# A nanobody meets a mixed surface on a bacterial PqqD protein

The site on this bacterial PqqD family protein mixes greasy side chains with charged ones, spread over helices, strands and loops. That poses a chemical dilemma: covering nonpolar surface is usually rewarding, but covering a charge without giving it a partner is costly. Our binder, a nanobody, has to manage both at once.

Target sequence: MARPPANLLERVPRPRVEHFIQPETGRVTLKVPRFENRLLRRLFGWLNRSPTVDFRLDEIGSFVWLRMDGARTVGRISEETRAHFGQRVEPAYERVGLFCRNLLRDGLIRLDGSEPAR

Starting nanobody: QVQLQESGGGLVQPGGSLRLSCAASGLTSSIKEMGWFRQAPGKEREFVAMIIWGLGGTDYADSVKGRFTISRDNGKNTVYLQMDSLKPEDTAVYYCAASSELPFLASDAKNYDSWGQGTQVTVSS

Predicted complex (target, then binder):
């Protein structure tokens, strides 16, 4: 059984994929490389770049993703999300933490240890 | 446009198992997530499980964790809900849903834009 990371709320998420913001809605769309035929895709990707699949995030997911900046902890992101959306996201720490774990499982983010800026 | 069809519902005794299937057809390339919701008589529709299409991430309602498993068929546009250790409280109409977005809160039904007609699951001795 996999154990949850100790001190998840103290970890600092950082994107591993490119994104763009849809101008009309403000929604984030993730550009996720395909992994199916990795060897063949790598060969053709040299000439054509690896093809991606678009994953649009909803309003709250977009807000959270944009705060995964390599400086904010999961805990701080949770507090900012609660402050912005209120009851819609309660319990905020659990839900942001779950979202982060799902993104980590899918290879869309990495988690760094947090170091205070000087 | 995406059409969803559920199957596999039925009557089962407490402690038993059922496997629900949901087949997607139509504009299936737009699907980014599929999930299951359920609605018991007199109650609101509630989230059961979801799977992110292509990426494989899953989530479950607390009431079904460890008993239900969502999965997807490789090479087909079909998701399954394996339901083990069924309880009378699991009695409901089960709905398949699909989304063209990855929702932050999988439990929010309004983030799903395609729905099946439902299949009845009854857990009774």
């Amino acid at each position: 059984m996999a154990r949850p990371p100790a001190n998840l709320l103290e970890r600092v998420p950082r994107p591993r994929v490119e994104h763009f913001i849809q101008p009309e809605t403000g929604r984030v769309t993730l550009k996720v490389p395909r992994f199916e035929n990795r060897l063949l895709r790598r060969l053709f990707g040299w000439l054509n770049r690896s093809p991606t699949v678009d994953f649009r995030l909803d309003e709250i997911g977009s807000f959270v993703w944009l705060r995964m900046d390599g400086a904010r902890t999961v805990g701080r992101i949770s507090e900012e999300t609660r402050a912005h959306f209120g009851q819609r996201v309660e319990p905020a720490y659990e839900r942001v933490g779950l979202f982060c774990r799902n993104l980590l499982r899918d290879g869309l983010i990495r988690l760094d240890g947090s170091e205070p800026a000087r | 446009q995406v059409q969803l069809q559920e199957s596999g519902g039925g009557l089962v005794q407490p402690g038993g198992s059922l496997r629900l299937s949901c087949a997607a057809s139509g504009l299936t390339s737009s699907i980014k997530e599929m999930g299951w919701f359920r609605q018991a008589p007199g109650k609101e529709r509630e989230f059961v499980a979801m799977i992110i299409w292509g990426l494989g991430g899953t989530d479950y309602a607390d009431s079904v964790k460890g008993r239900f498993t969502i999965s997807r068929d490789n090479g087909k546009n079909t998701v399954y809900l394996q339901m083990d250790s069924l309880k009378p409280e699991d009695t409901a109409v089960y709905y398949c849903a699909a989304s063209s977005e990855l929702p932050f809160l999988a439990s929010d039904a309004k983030n799903y834009d395609s729905w099946g007609q439902g299949t009845q699951v009854t857990v009774s001795s």

All structures and binding changes here are a computational model's predictions, not experimental observations. Residues are numbered sequentially along each chain, without an antibody numbering scheme. Every substitution is in the nanobody, and each variant is compared with the parent, the best design up to that point.

## CDR2, CDR3 and the helical face

Q: What does G57S do in CDR2? The starting design has no reliable pose, so Gly57 has no contacts we can assign.

A: It is predicted to improve binding greatly, and the variant becomes the parent. A pose emerges in which Ser57 hydrogen-bonds to target Asp106. A small hydroxyl suits a carboxylate, and replacing glycine may also steady the loop.

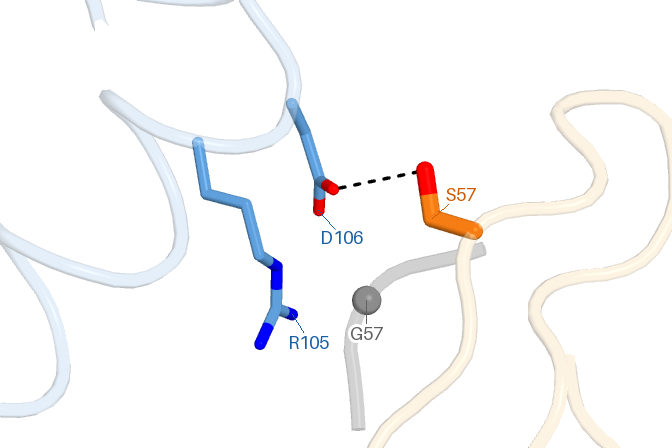
G57S near target Arg105 and Asp106, with the old side chain in gray, the new one in orange and target residues in blue. These views use one predicted model apiece and draw its polar contacts as dashes; some don't hold up in repeat predictions, and the text doesn't count them.

Q: How does F104I fare in CDR3? Phe104 lies against target Ile60, Gly61, Arg95, Val96 and Phe99, while its backbone hydrogen-bonds to target Asp58.

A: The change is computed to be highly unfavorable, and the model can no longer place the nanobody with confidence. Isoleucine is hydrophobic too, but its branched shape probably cannot fill the space taken by a flat ring.

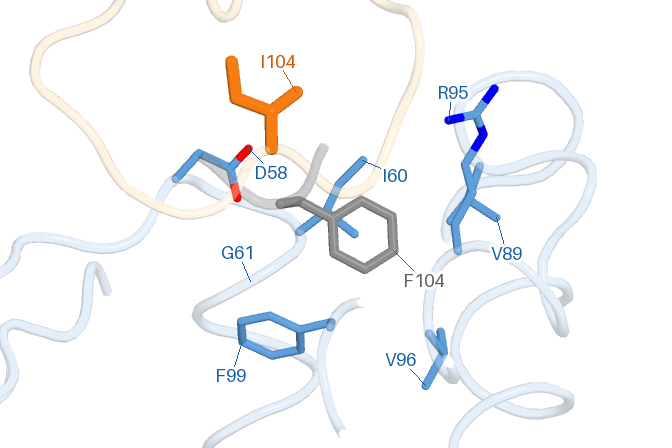
F104I with target Asp58, Ile60, Gly61, Val89, Arg95, Val96 and Phe99.

## The target strand and the hydrophobic patch

Q: What about K32R in CDR1? Lys32 hydrogen-bonds to the backbone of target Asp54 and rests on target Phe55.

A: This is predicted to improve binding, and it carries forward. Arg32 keeps the same partners, although its flat guanidinium group may suit a backbone carbonyl and an aromatic neighbor better. Elsewhere, nanobody Phe104 adds contacts with target Val64 and Val89, while nanobody Ile52 loses its packing on target Phe55.

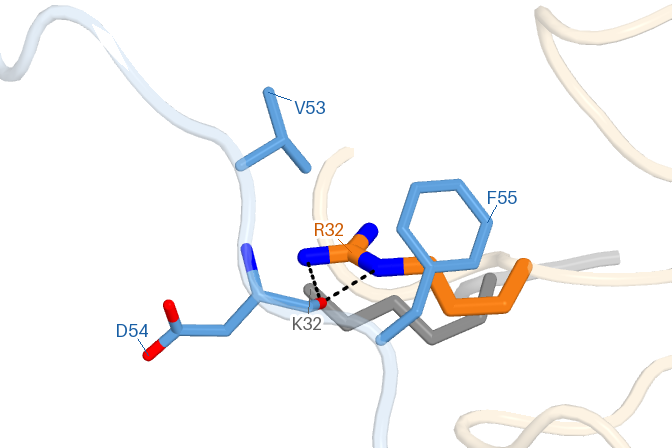
K32R beside target Val53, Asp54 and Phe55.

Q: What happens with F104Y? It adds a hydroxyl to the ring that sits among target Ile60, Gly61, Val64, Val89, Arg95, Val96 and Phe99.

A: The model predicts that it severely impairs binding. Tyr104 keeps the backbone bond to target Asp58 but loses touch with Gly61, Val64 and Val89. The likely trouble is a longer, polar tip in a snug, mostly nonpolar pocket.

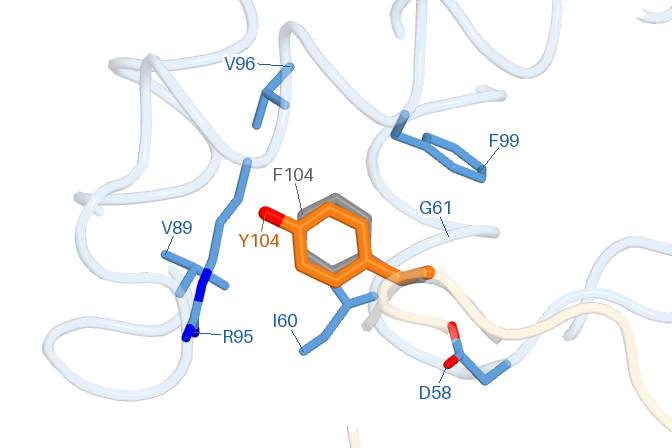
F104Y with target Asp58, Ile60, Gly61, Val89, Arg95, Val96 and Phe99.

Q: And R32H/F104W? Arg32 meets target Asp54 and Phe55, and Phe104 occupies the helical pocket.

A: The pair is computed to be unfavorable. His32 stays on target Phe55, now packs against Arg56, and moves its hydrogen bond from the Asp54 backbone to that of Arg56. Trp104 picks up packing on target Asp58 but loses Gly61 and Val64. Nanobody Glu101 and Leu102 also gain contacts with target Asp58, while Leu102 leaves Phe55. The larger ring may sit less deeply, but either substitution could be responsible.

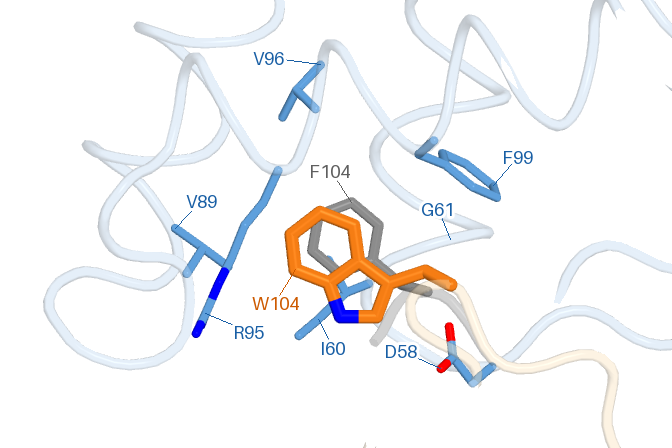
F104W with target Asp58, Ile60, Gly61, Val89, Arg95, Val96 and Phe99.

Q: What comes of L55M/F104I? Nanobody Leu55 lies against target Phe55 and Asp106, and Phe104 is again the pocket residue.

A: Binding is predicted to be sharply impaired, with no dependable pose. F104I did the same by itself in an earlier parent, so we learn little about methionine.

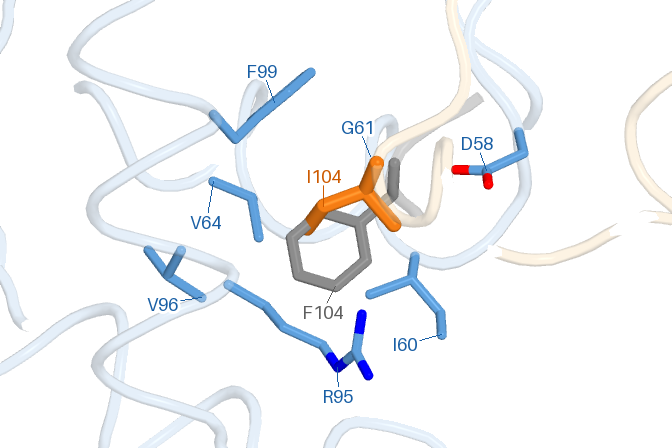
F104I with target Asp58, Ile60, Gly61, Val64, Arg95, Val96 and Phe99.

## The flanks of CDR2 and CDR3

Q: What is the effect of D59W/L102Y? Nanobody Asp59 only grazes target Leu98. Nanobody Leu102 rests on target Phe55 and Leu57 and pairs backbone to backbone with Arg56.

A: This variant is computed to be unfavorable. Trp59 now packs against target Leu98. Tyr102 keeps leucine's contacts, reaches target Phe99, Leu103 and Leu108, and hydrogen-bonds to target Asp106 and the Asn102 backbone. These added contacts do not explain the loss, and this variant alone cannot say which substitution causes it.

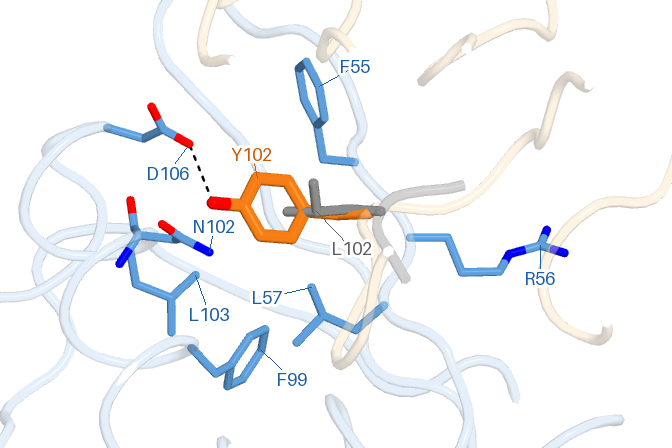
L102Y with target Phe55, Arg56, Leu57, Phe99, Asn102, Leu103 and Asp106.

Q: Where does F104K/N111G lead? Phe104 fills the pocket, while nanobody Asn111 just brushes target Asp58.

A: It is predicted to impair binding heavily, and no credible pose remains. Lysine would put a positive charge among nonpolar groups and near target Arg95, a plausible cause. Glycine might also loosen CDR3.

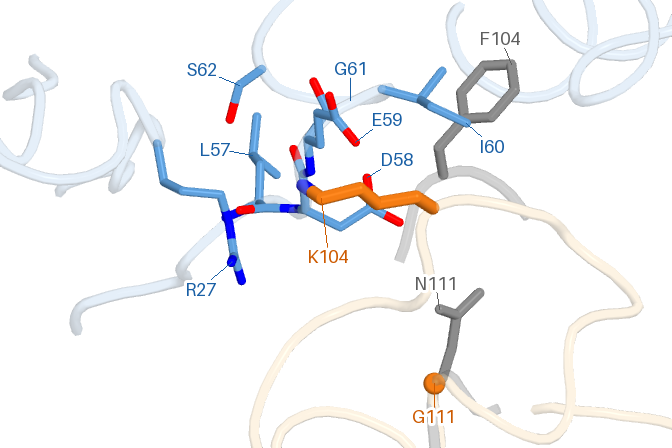
F104K/N111G laid onto the parent's pose, with target Arg27, Leu57, Asp58, Glu59, Ile60, Gly61 and Ser62.

Q: How about L55R/S57Y? Nanobody Leu55 contacts target Phe55 and Asp106, and Ser57 hydrogen-bonds to that same aspartate.

A: The result is computed to be strongly unfavorable, and the pose becomes uncertain. Arginine could in principle pair with the aspartate, and tyrosine retains a hydroxyl. Both are much longer than the residues they replace, however, and either may crowd this edge.

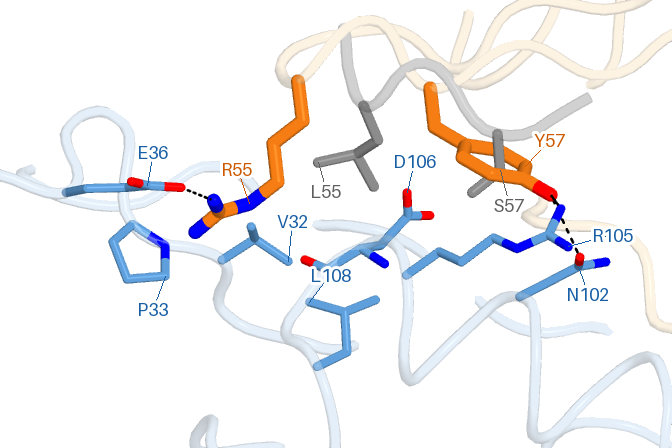
L55R/S57Y with target Val32, Pro33, Glu36, Asn102, Arg105, Asp106 and Leu108.

Q: What does D59Y/F104V bring? Nanobody Asp59 is in faint contact with target Leu98, and Phe104 spans the patch from Ile60 to Phe99.

A: The pair is predicted to impair binding drastically, leaving no trustworthy pose. Valine probably underfills the pocket, as isoleucine seems to, though Tyr59 may share the blame.

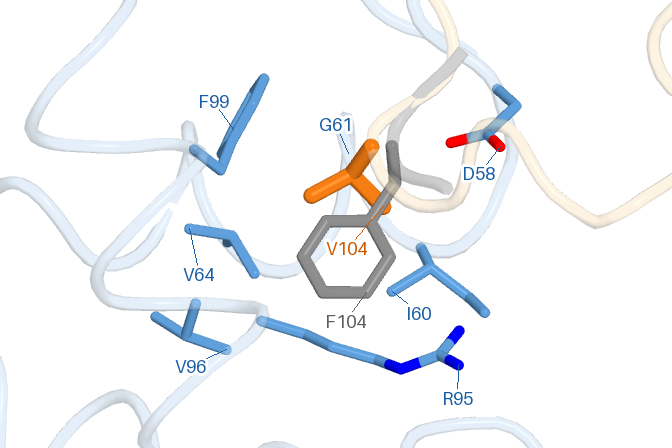
F104V with target Asp58, Ile60, Gly61, Val64, Arg95, Val96 and Phe99.

Q: What does D59W do by itself? The aspartate it replaces hardly reaches target Leu98.

A: Alone, it is computed to be very unfavorable. Trp59 now lies against target Asn102. Nanobody Leu102 loses target Phe55 and nanobody Phe104 loses target Val89, while nanobody Ile52 regains Phe55. The bulky ring may nudge the whole binder out of position. Since D59W/L102Y suffers less, Tyr102 may have offset part of the cost there.

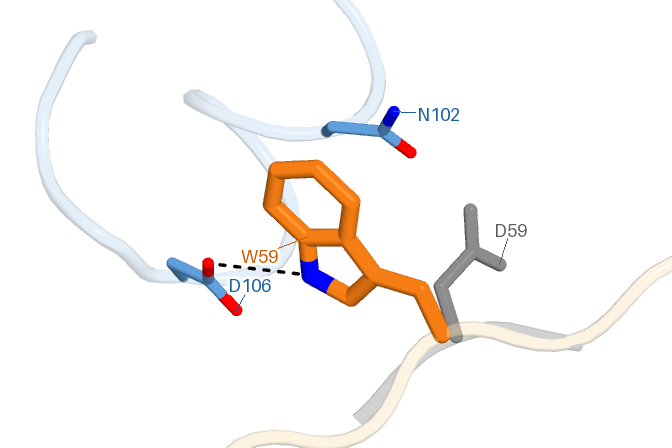
D59W with the parent laid onto the new pose, beside target Asn102 and Asp106.

Q: And L102V? Nanobody Leu102 covers target Phe55 and Leu57 and makes a backbone pairing with Arg56.

A: Here binding is predicted to be greatly impaired. Val102 keeps those partners and adds a backbone bond with target Asp58. Nanobody Ile52 again picks up target Phe55, and Phe104 loses target Val89. The contacts give no clear explanation, though a shorter side chain may fill this space poorly.

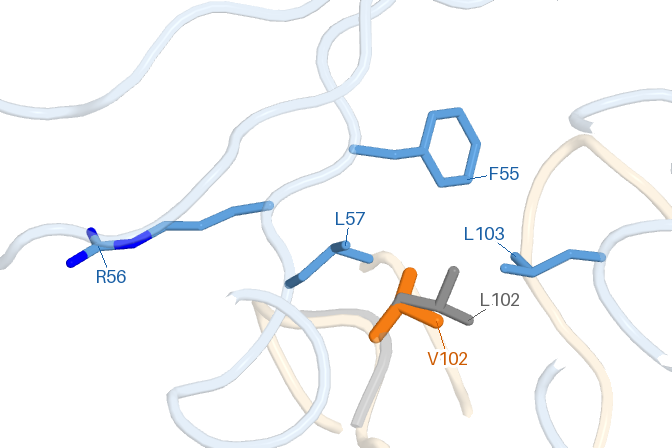
L102V with target Phe55, Arg56, Leu57 and Leu103.

Q: How does I52Q/S57T turn out? Nanobody Ile52 skims target Phe55 and Asp106, and Ser57 supplies its hydrogen bond to Asp106.

A: It is computed to be deeply unfavorable. Gln52 only grazes target Asp106, and Thr57 brushes target Arg105 and Asp106 without the hydrogen bond. Threonine's extra methyl may misalign the hydroxyl, but the polar glutamine could also contribute.

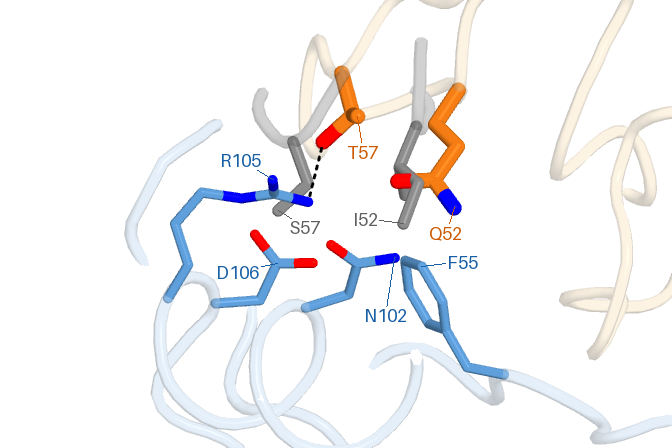
I52Q/S57T with target Phe55, Asn102, Arg105 and Asp106.

Q: What follows from S57F/D59K? Nanobody Ser57 bonds to target Asp106, and Asp59 sits at the fringe of target Leu98.

A: This combination is predicted to impair binding severely, and the model finds no convincing pose. A phenyl ring cannot replace serine's hydrogen bond, and lysine reverses a charge in the vicinity of target Arg105. Either could matter.

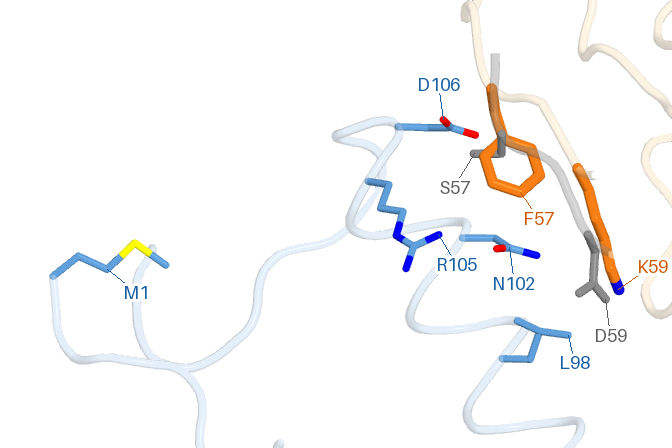
S57F/D59K with target Met1, Leu98, Asn102, Arg105 and Asp106.

## Around target Arg95 and Arg105

Q: What happens with P103L/L105D in CDR3? Nanobody Pro103 lightly touches target Asp58 and Phe99, and Leu105 leans on target Arg95.

A: The pair is computed to be favorable and becomes the new parent. Leu103 remains marginal, while Asp105 keeps the packing on target Arg95 and adds a salt bridge to it. Nanobody Ser57 gains a backbone bond to target Asp106, Glu101 packs on target Asp58, and Leu102 pairs with the Asp58 backbone. Charge pairing is an appealing explanation, but removing proline may also let the loop settle.

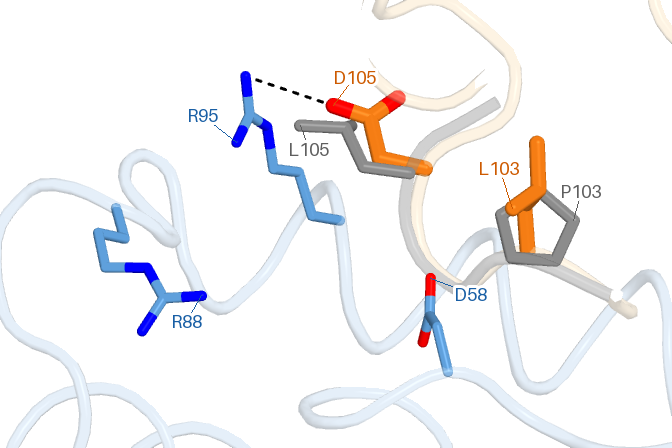
P103L/L105D with target Asp58, Arg88 and Arg95.

Q: What about W53I/N111S? Nanobody Trp53 only just reaches target Phe55, and Asn111 has no lasting contact in this parent.

A: Together they are predicted to improve binding, and both are kept. Neither new residue gains a contact, so the effect is probably indirect, perhaps through loop shape. Nanobody Asp108 now forms a salt bridge with target Arg95, and Glu101 packs on target Leu57. Ser57 gives up its backbone bond to target Asp106, and Phe104 its contact with target Val89.

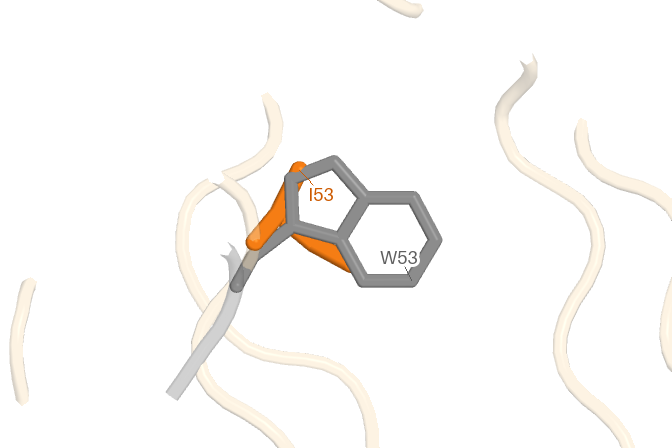
W53I, with no target residue close enough to be drawn.

Q: What does T58Y do in CDR2? Nanobody Thr58 hydrogen-bonds through its backbone to target Arg105.

A: It is computed to be about neutral, so the parent stays. Tyr58 makes the same backbone bond, and its ring apparently points away from the target.

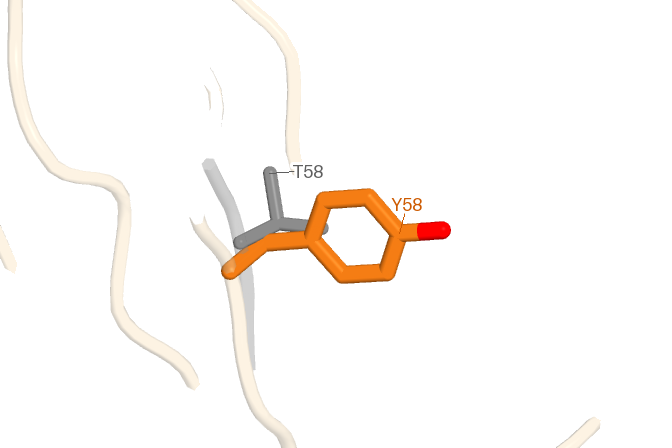
T58Y, with no target residue near enough to be drawn.

Q: And T58Q, which replaces that same threonine, with its backbone bond to target Arg105?

A: Predicted binding is essentially unchanged, and threonine is retained. Gln58 preserves the bond, again suggesting that the main chain does the work here.

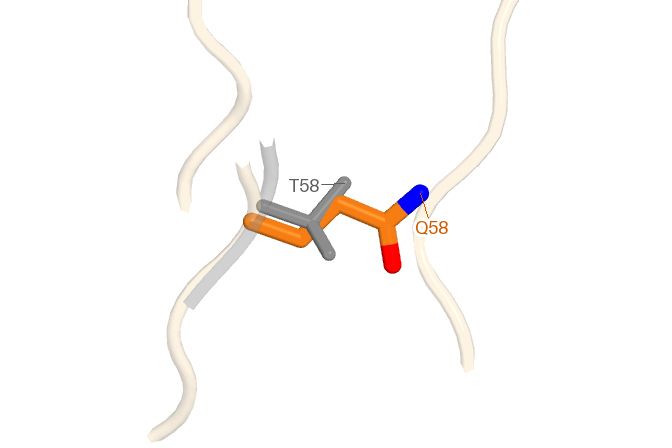
T58Q, with no target residue within drawing range.

## The whole interface

The best design carries K32R/W53I/G57S/P103L/L105D/N111S. It has a confident modelled interface and is predicted to bind far better than the start.

Final nanobody: QVQLQESGGGLVQPGGSLRLSCAASGLTSSIREMGWFRQAPGKEREFVAMIIIGLGSTDYADSVKGRFTISRDNGKNTVYLQMDSLKPEDTAVYYCAASSELLFDASDAKSYDSWGQGTQVTVSS

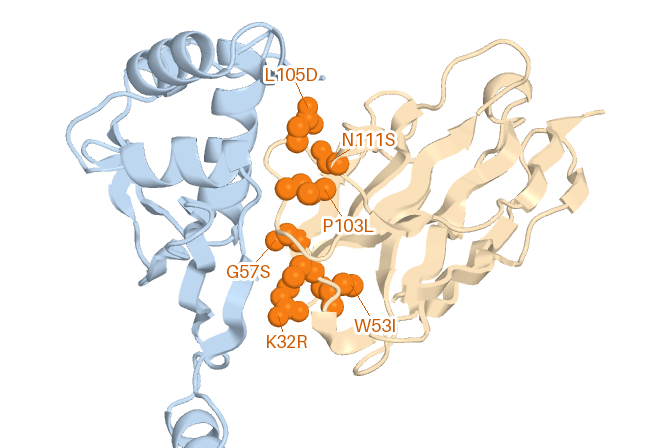
The final complex, with the target in pale blue, the binder in pale orange and side chains that differ from the start as orange spheres.

The predictions favor phenylalanine at nanobody position 104, in the pocket formed by target Ile60, Gly61, Arg95, Val96 and Phe99. Every variant that changes it fares worse, whether the replacement is aliphatic, charged or a larger aromatic. Nearby, nanobody Leu102 covers target Phe55 and Leu57 and pairs with the target backbone, and shortening it to valine is disfavored. Nanobody Arg32 and Leu55 also lie against target Phe55, with arginine preferred over lysine at 32.

Around this core, the modelled interface uses matched polar groups. The small hydroxyl of nanobody Ser57 meets target Asp106, and Asp105 and Asp108 meet target Arg95. Nanobody Glu101, which is never varied, bridges to target Arg27 and Arg56. Position 58 bonds through its backbone and tolerates both alternatives tried.

The predictions argue against tryptophan at nanobody position 59 and, less certainly, against anything larger than serine at 57. They favor a closely fitted nonpolar core, bordered by acidic side chains that face the target's arginines.